The target is an excisionase-family DNA binding domain-containing protein from Pseudonocardiaceae, possibly a single domain of it. The binder is a nanobody, numbered sequentially along its chain. All structures are modelled, and every statement about binding is a prediction from those models, not a measurement.

Target: MTAPSHRTTAPQQDPPSRLYTPAEAADILTVRESWLRRQAGQRRIPCTFLGKHLRFSDADIQQIIAAGSRPTSGRRRTRRR

Starting design: QVQLVESGGGLVQAGDSLRLSCAASGRTFRWNSFGWFRQALGKEREFVAVITGLKGDTYYTDSVKGRFTISRDNAKNTVYLQMNSLKPEDTAVYYCARGGLLSIEELQREDEYDYWGQGTQVTVSS

Modelled complex:
């Protein structure tokens, strides 16, 4: 898995990024869509706007995953489904 | 909506090989995890194998370990189950299921999967 790709590597040409709807991104992340929209509206997670439409790129999703893997000493309540 | 369609089942002899395919629709395939489950007549559905979305890690129930291989082709949105050295006790309806980015432990539980195929019958005669 390369999900938390905060490493600084160069190299390989990645496939073109996709933009996902909030429903698709919530599905990928296994969270409620309403939670995801709230986090984005509060600017607590990365997102991409296409005009007025909230979207999530591959990079946005990877950053959200990486943020969720923080060390346990920095306590965060994770919402259960 | 995600649709899963299994194919490749059939009647084979003990010792034969068979490859099942699961074609998935939707735009999130490469992120998704996929599991294979099976249900023999008169029994509860049981976990067989899983491949995770992000890392592609695999895990197998003990009775198929070393004989079955799960794999995926992200370009074709398809998951495979290669079944070698088939035994009569492998006779069952095999189901493909889609789940999210969860742990291997969670993905052994059928209630963690939100979309299921209709199943394909595998019958292994002695």
């Amino acid at each position: 898995m390369t999900a938390p790709s905060h490493r600084t590597t160069a190299p390989q040409q990645d496939p073109p990024s996709r933009l996902y709807t909030p429903a698709e991104a919530a599905d990928i992340l296994t969270v409620r869509e309403s939670w995801l929209r709230r986090q984005a509206g509060q600017r607590r997670i990365p997102c991409t706007f296409l005009g007025k439409h909230l979207r999530f790129s591959d990079a946005d999703i990877q950053q959200i995953i990486a943020a969720g893997s923080r060390p346990t000493s920095g306590r965060r309540r994770t919402r259960r489904r | 909506q995600v649709q899963l369609v299994e194919s490749g089942g059939g009647l084979v002899q003990a010792g034969d090989s068979l490859r099942l395919s699961c074609a998935a629709s939707g735009r999130t395939f490469r992120w998704n995890s996929f599991g294979w489950f099976r249900q023999a007549l008169g029994k509860e559905r049981e976990f067989v194998a899983v491949i995770t979305g992000l890392k592609g890690d695999t895990y197998y129930t003990d009775s198929v370990k070393g004989r079955f291989t799960i794999s995926r082709d992200n370009a074709k949105n398809t998951v495979y189950l290669q079944m070698n050295s088939l035994k009569p006790e492998d006779t069952a309806v095999y189901y493909c299921a889609r789940g999210g980015l969860l742990s291997i432990e969670e993905l052994q539980r059928e209630d963690e999967y939100d979309y299921w195929g209709q199943g394909t019958q595998v019958t292994v005669s002695s």

The nanobody meets the target through CDR1 and CDR3. In CDR1, Arg27 forms a salt bridge with target Glu24 and hydrogen bonds with Arg18 and the Leu19 backbone, while Thr28 rests against Glu24 and Ile28. The binder's Arg30 pairs with Asp58 but lies near the like-charged Arg18. Its Trp31 hydrogen-bonds to Tyr20 and lies against Ile28, Asp58, Ile61, Gln62 and Ile65. From CDR3, Leu101 touches target Ile65, Arg98 pairs with target Asp27, and Asp114 sits near that same acid. Each step modifies the working design, meaning the best one so far.

## Step 1: R27V/L101F

Here R27V/L101F sharply lowers predicted binding, and the variant cannot be placed reliably. Valine lacks the charge and reach that pair Arg27 with target Glu24, while phenylalanine brings a rigid ring to the contact with target Ile65. Either could be responsible.

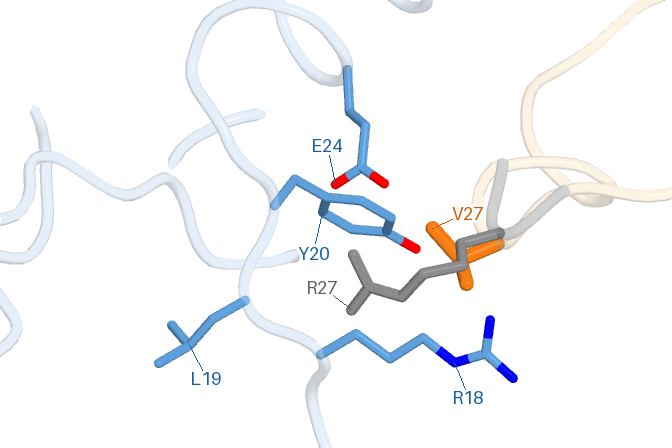
R27V laid onto the earlier pose near target Arg18, Leu19 and Glu24, with the old side chain gray, the new one orange and target residues blue. Only one of the repeated predictions is pictured each time, with dashes for its possible hydrogen bonds; the text goes by what most predictions agree on, which may be fewer bonds.

## Step 2: R27Q/K55R

Predicted affinity for the R27Q/K55R variant goes far down, with no dependable pose. Glutamine can donate hydrogen bonds but cannot form a salt bridge with target Glu24. Since Lys55 in CDR2 has no steady contact, the lost arginine is the likelier cause.

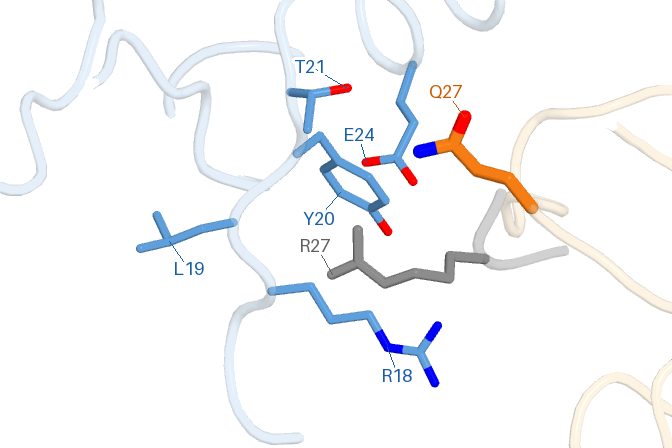
R27Q laid onto the earlier pose near target Arg18, Leu19, Thr21 and Glu24.

## Step 3: R27F/L102R

With R27F/L102R, modelled affinity falls steeply and the binder's position becomes uncertain. Phenylalanine offers bulk but nothing polar for target Glu24 or the Leu19 backbone. Leu102 has no steady contact to lose, so suspicion again rests on position 27.

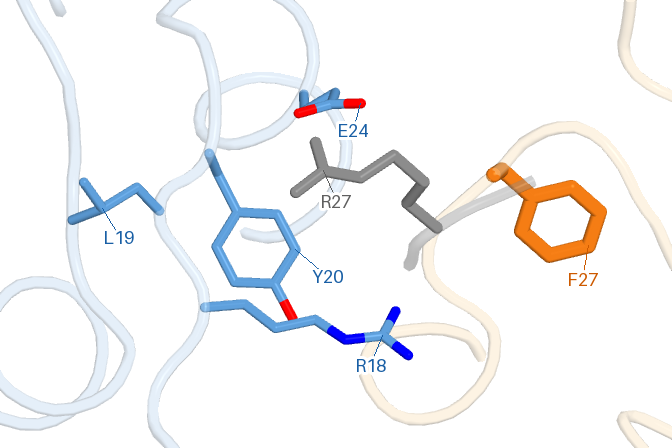
R27F laid onto the earlier pose near target Arg18, Leu19 and Glu24.

## Step 4: T28F/W31M

Judged against the working design, T28F/W31M confers greatly diminished predicted binding, and no trustworthy pose emerges. Methionine lacks the broad indole ring and its hydrogen bond to target Tyr20, while phenylalanine may crowd target Glu24 and Ile28. This step cannot separate the two effects.

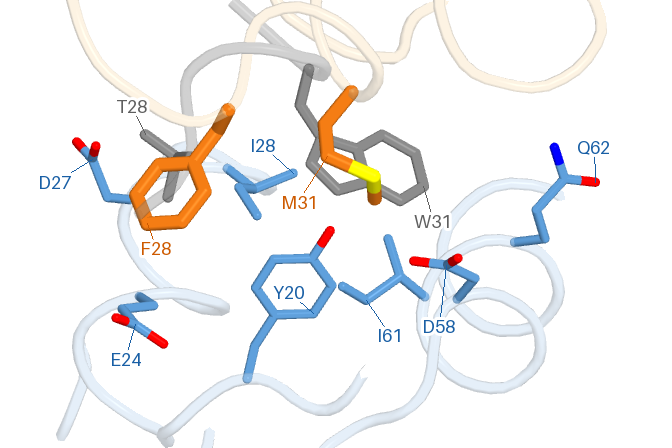
W31M and T28F with target Tyr20, Glu24, Ile28, Asp58 and Ile61.

## Step 5: K55I/D114H

The computed result for K55I/D114H is essentially unaltered binding. Neither new residue steadily contacts the target, though His114 removes the like-charge pairing with target Asp27. In the shifted pose, Trp31 gains packing with Tyr20 and a hydrogen bond to Asp58, and the Leu101 backbone bonds to that of target Ile28. Arg27, however, loses its packing against Glu24. The starting design remains the working design.

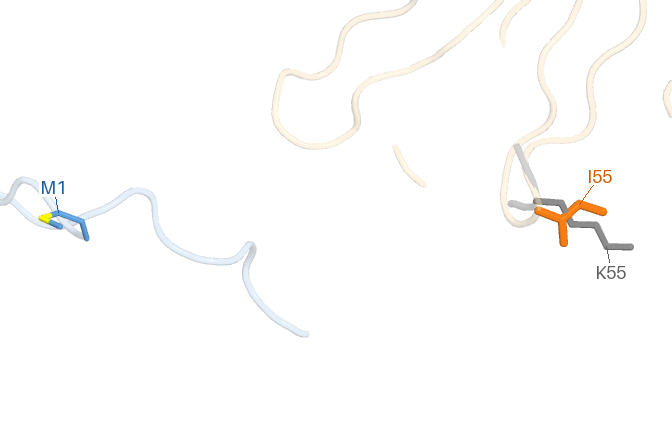
K55I with target Met1.

## Step 6: T28E/W31G

Here T28E/W31G lowers predicted binding heavily, leaving the pose unresolved. Glycine removes the whole side chain that lies against target Ile28, Ile61 and Ile65. Glutamate meanwhile brings a negative charge near target Glu24 and Asp27, where repulsion is plausible.

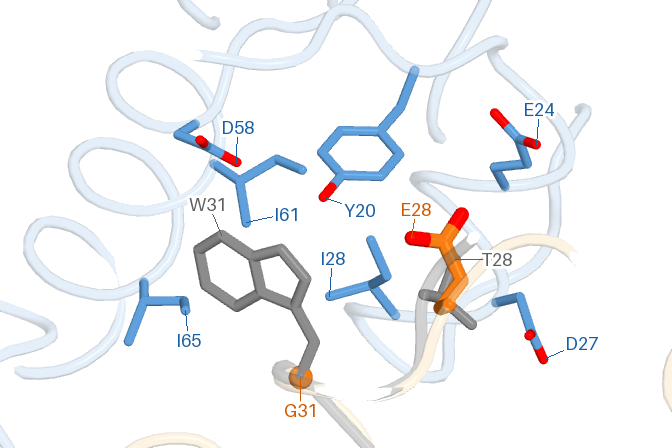
W31G and T28E laid onto the earlier pose near target Tyr20, Glu24, Asp27, Ile28 and Ile61.

## Step 7: R27H/L102H

Predicted affinity for the R27H/L102H variant goes down, and its placement is unreliable. Histidine is shorter than arginine and mostly neutral, so it probably substitutes poorly in the salt bridge with target Glu24. A contribution from His102 cannot be excluded.

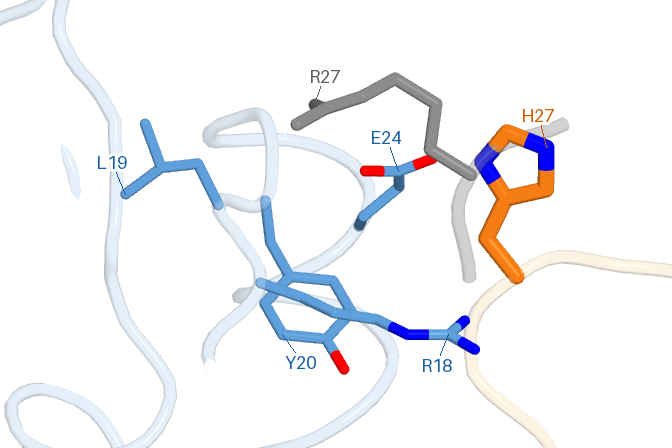
R27H with target Arg18, Leu19, Tyr20 and Glu24.

## Step 8: T28F

When T28F alone modifies the binder, modelled affinity falls sharply and no convincing pose is found. The space that threonine fills against target Glu24 and Ile28 appears ill suited to a large ring. This replacement could therefore account for the loss in step 4 without W31M.

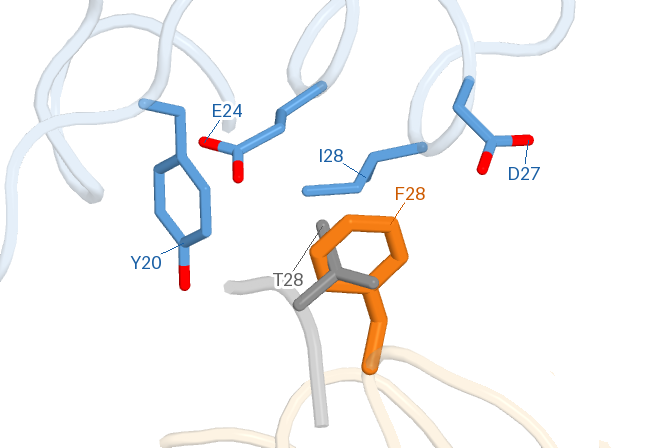
T28F with target Tyr20, Glu24, Asp27 and Ile28.

## Step 9: N32H/R109G

Relative to the working design, N32H/R109G confers improved predicted binding. Asn32 has no steady contact, whereas His32 lies against target Asp27. As the pose shifts, Thr28 gains a hydrogen bond to Asp27 and Trp31 adds packing with Tyr20. Position 109 makes no steady contact before or after, so histidine is the more visible contributor, but neither replacement is tested alone. Both enter the working design.

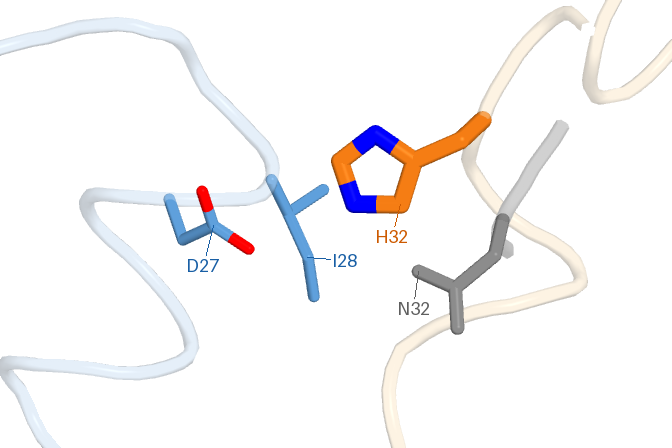
N32H with target Asp27 and Ile28.

## Step 10: R98K/L101I

Computed binding for R98K/L101I is much weaker, without a settled pose. Both replacements are conservative. Still, lysine may not reproduce the geometry of arginine's salt bridge with target Asp27, and isoleucine branches closer to the backbone than the leucine that meets target Ile65.

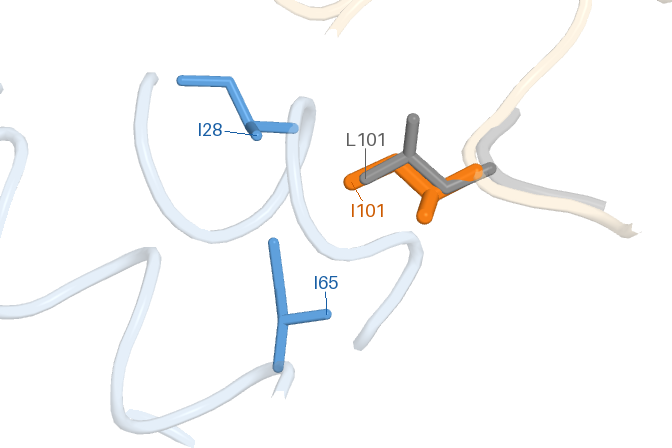
L101I with target Ile28 and Ile65.

## Step 11: E112S

Here E112S keeps predicted binding about steady. Neither glutamate nor serine at this CDR3 position holds a contact with the target. The hydrogen bond from Thr28 to target Asp27 disappears, suggesting that it contributes little. The replacement is not carried forward.

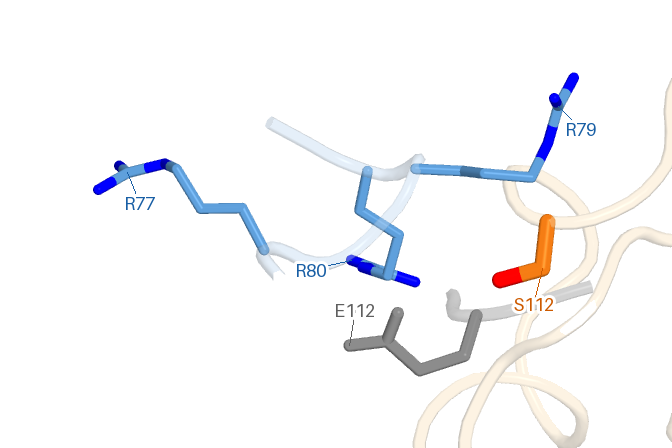
E112S with target Arg77, Arg79 and Arg80.

## Step 12: W31L/Y113N

Predicted affinity for the W31L/Y113N variant drops a long way, and the complex is poorly defined. Leucine stays hydrophobic but cannot hydrogen-bond to target Tyr20 and is probably too small to cover the surface out to Ile65. Tyr113 has no steady target contact, though it could support the CDR3 loop.

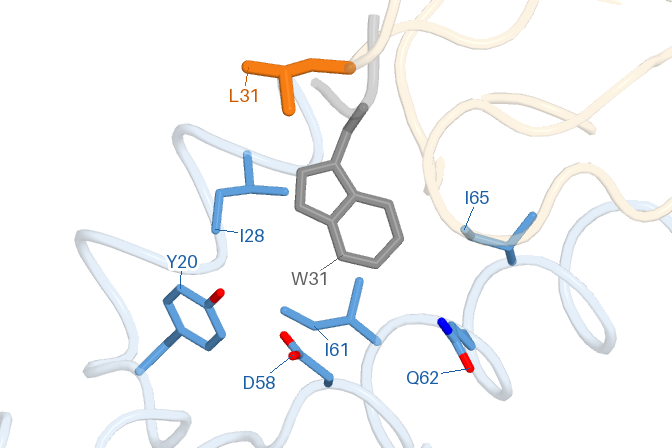
W31L with target Tyr20, Ile28, Asp58, Ile61, Gln62 and Ile65.

## Step 13: L101R

With the single replacement L101R, modelled affinity rises. Arginine lies against target Ile65 just as leucine does, so the contacts do not explain the gain. Its long aliphatic stem may preserve the packing while its charged tip suits the surroundings better. Arg101 joins the working design.

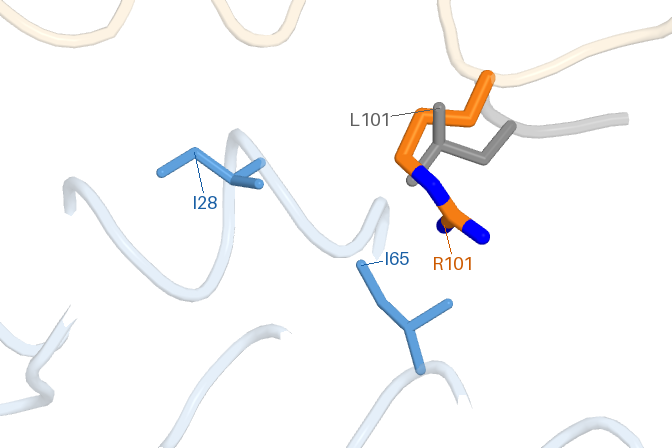
L101R with target Ile28 and Ile65.

## Step 14: R30H/G99T

Compared with the working design, R30H/G99T confers far weaker predicted binding. The salt bridge from Arg30 to target Asp58 is gone, and His30 only grazes Arg18 and Tyr20. The pose shifts and Asp114 no longer lies near target Asp27, but any relief is insufficient. Thr99 makes no steady contact, although replacing glycine may strain CDR3.

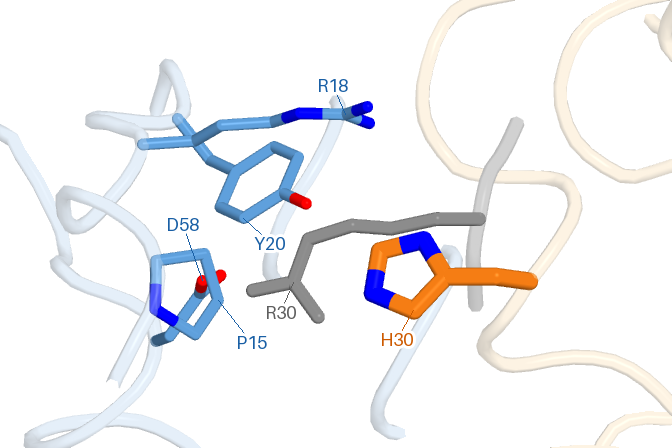
R30H with target Pro15, Arg18, Tyr20 and Asp58.

## Step 15: R30E/R101Y

The calculation for R30E/R101Y gives much weaker binding. Glu30 trades the salt bridge with target Asp58 for one with Arg18. Tyr101 still touches Ile65, and its backbone hydrogen-bonds to target Thr30. In the shifted pose, however, Arg27 loses its packing against Glu24 and Thr28 its bond to Asp27. The new contacts apparently fail to compensate for those lost.

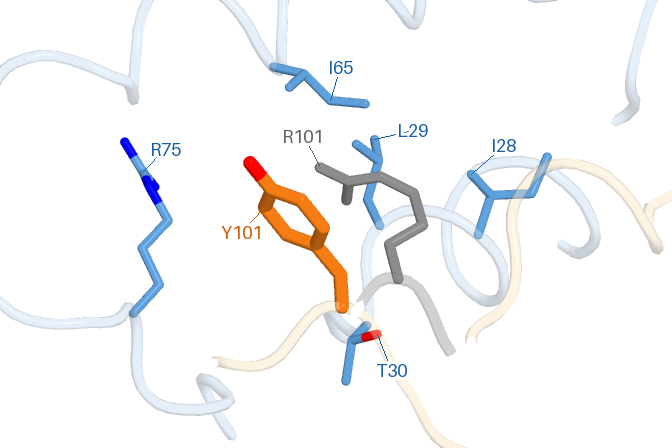
R101Y with target Ile28, Leu29, Thr30 and Ile65.

## Step 16: R30K/E106R

Here R30K/E106R raises predicted binding. Lys30 keeps the salt bridge with target Asp58 in a shifted pose, and position 106 has no steady contact before or after. Lysine may fit better, or the added positive charge may suit this acidic face, but the contacts do not settle it. Both replacements are carried forward.

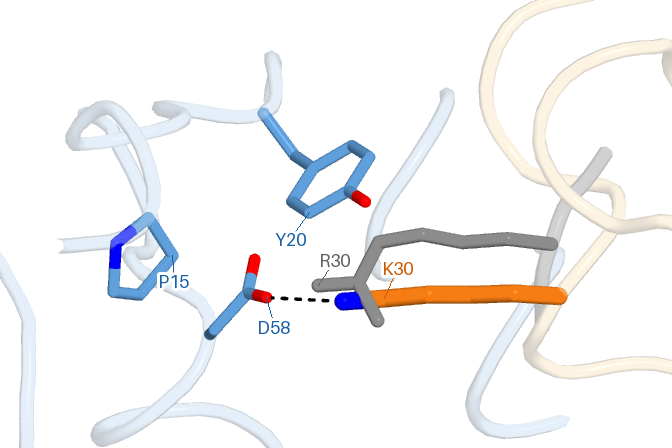
R30K with target Pro15, Tyr20 and Asp58.

## Step 17: R27F/R101F

Predicted affinity for the R27F/R101F variant goes down steeply, with no reliable placement. In the working design, Arg101 now hydrogen-bonds to the backbone of target Ile28, and Arg27 still engages Glu24 and the Leu19 backbone. Phenylalanine side chains can supply none of these polar interactions.

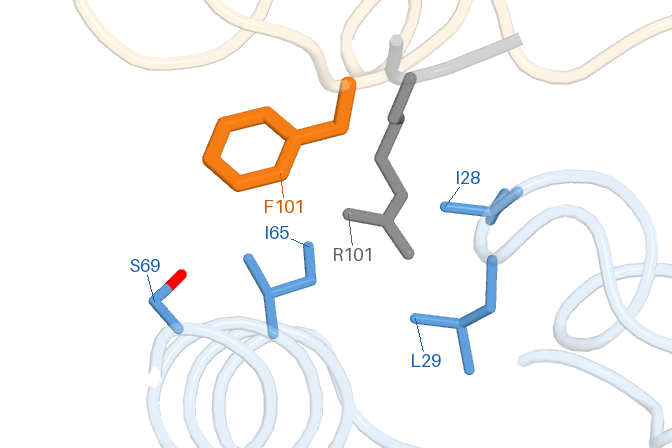
R101F with target Ile28, Leu29, Ile65 and Ser69.

## Step 18: R27D/R98Y

Once R27D/R98Y is introduced, modelled affinity falls greatly and the pose is indeterminate. The pair removes the arginines that bridge to target Glu24 and Asp27. Aspartate might complement target Arg18, but it would also face Glu24 with a like charge.

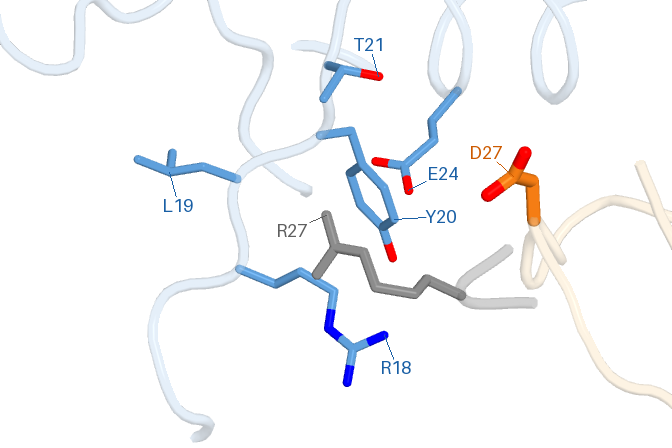
R27D laid onto the earlier pose near target Arg18, Leu19, Thr21 and Glu24.

## Step 19: W31G/R106I

Set against the working design, W31G/R106I confers severely diminished predicted binding, and no credible pose results. Arg106 has no steady contact, whereas Trp31 spans the surface from target Tyr20 to Ile65. Losing the indole is the likelier cause, consistent with the other variants at that position.

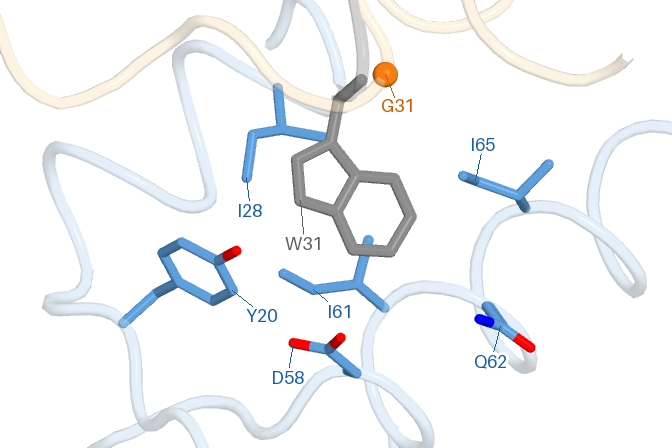
W31G laid onto the earlier pose near target Tyr20, Ile28, Ile61 and Ile65.

## The resulting design

The best design overall comes from step 16 and carries R30K/N32H/L101R/E106R/R109G. It is predicted to bind far better than the start, with moderate confidence in the modelled interface.

Final design: QVQLVESGGGLVQAGDSLRLSCAASGRTFKWHSFGWFRQALGKEREFVAVITGLKGDTYYTDSVKGRFTISRDNAKNTVYLQMNSLKPEDTAVYYCARGGRLSIERLQGEDEYDYWGQGTQVTVSS

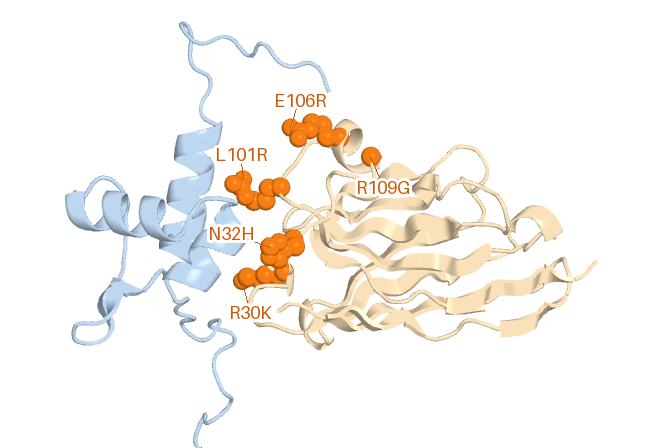
The whole final complex, with the target pale blue, the binder pale orange and side chains that differ from the start as orange spheres.

## What the target wants

The predictions favor a binder that covers the target's hydrophobic patch and meets the surrounding acids with positive charges. Tryptophan at binder position 31 covers target Ile28, Ile61 and Ile65 and hydrogen-bonds to Tyr20. Arg27 pairs with target Glu24, Arg98 with Asp27, and lysine or arginine at position 30 with Asp58. These preferences are inferences, because each of those positions changes only alongside another.

Single replacements give firmer evidence. Arginine is favored over leucine at binder position 101, beside target Ile65, and the small threonine over phenylalanine at position 28. Histidine at 32 adds contact with target Asp27, though its predicted benefit cannot be separated from that of Gly109, nor that of Lys30 from Arg106.

The predictions argue against shrinking Trp31, neutralizing or reversing the charges at binder positions 27, 30 and 98, and placing a bulky or acidic residue at 28. Variants with an aromatic residue or isoleucine at 101 also fare poorly, always with a second replacement. The changes K55I/D114H and E112S leave predicted binding about level, even though the former removes a like-charge pairing.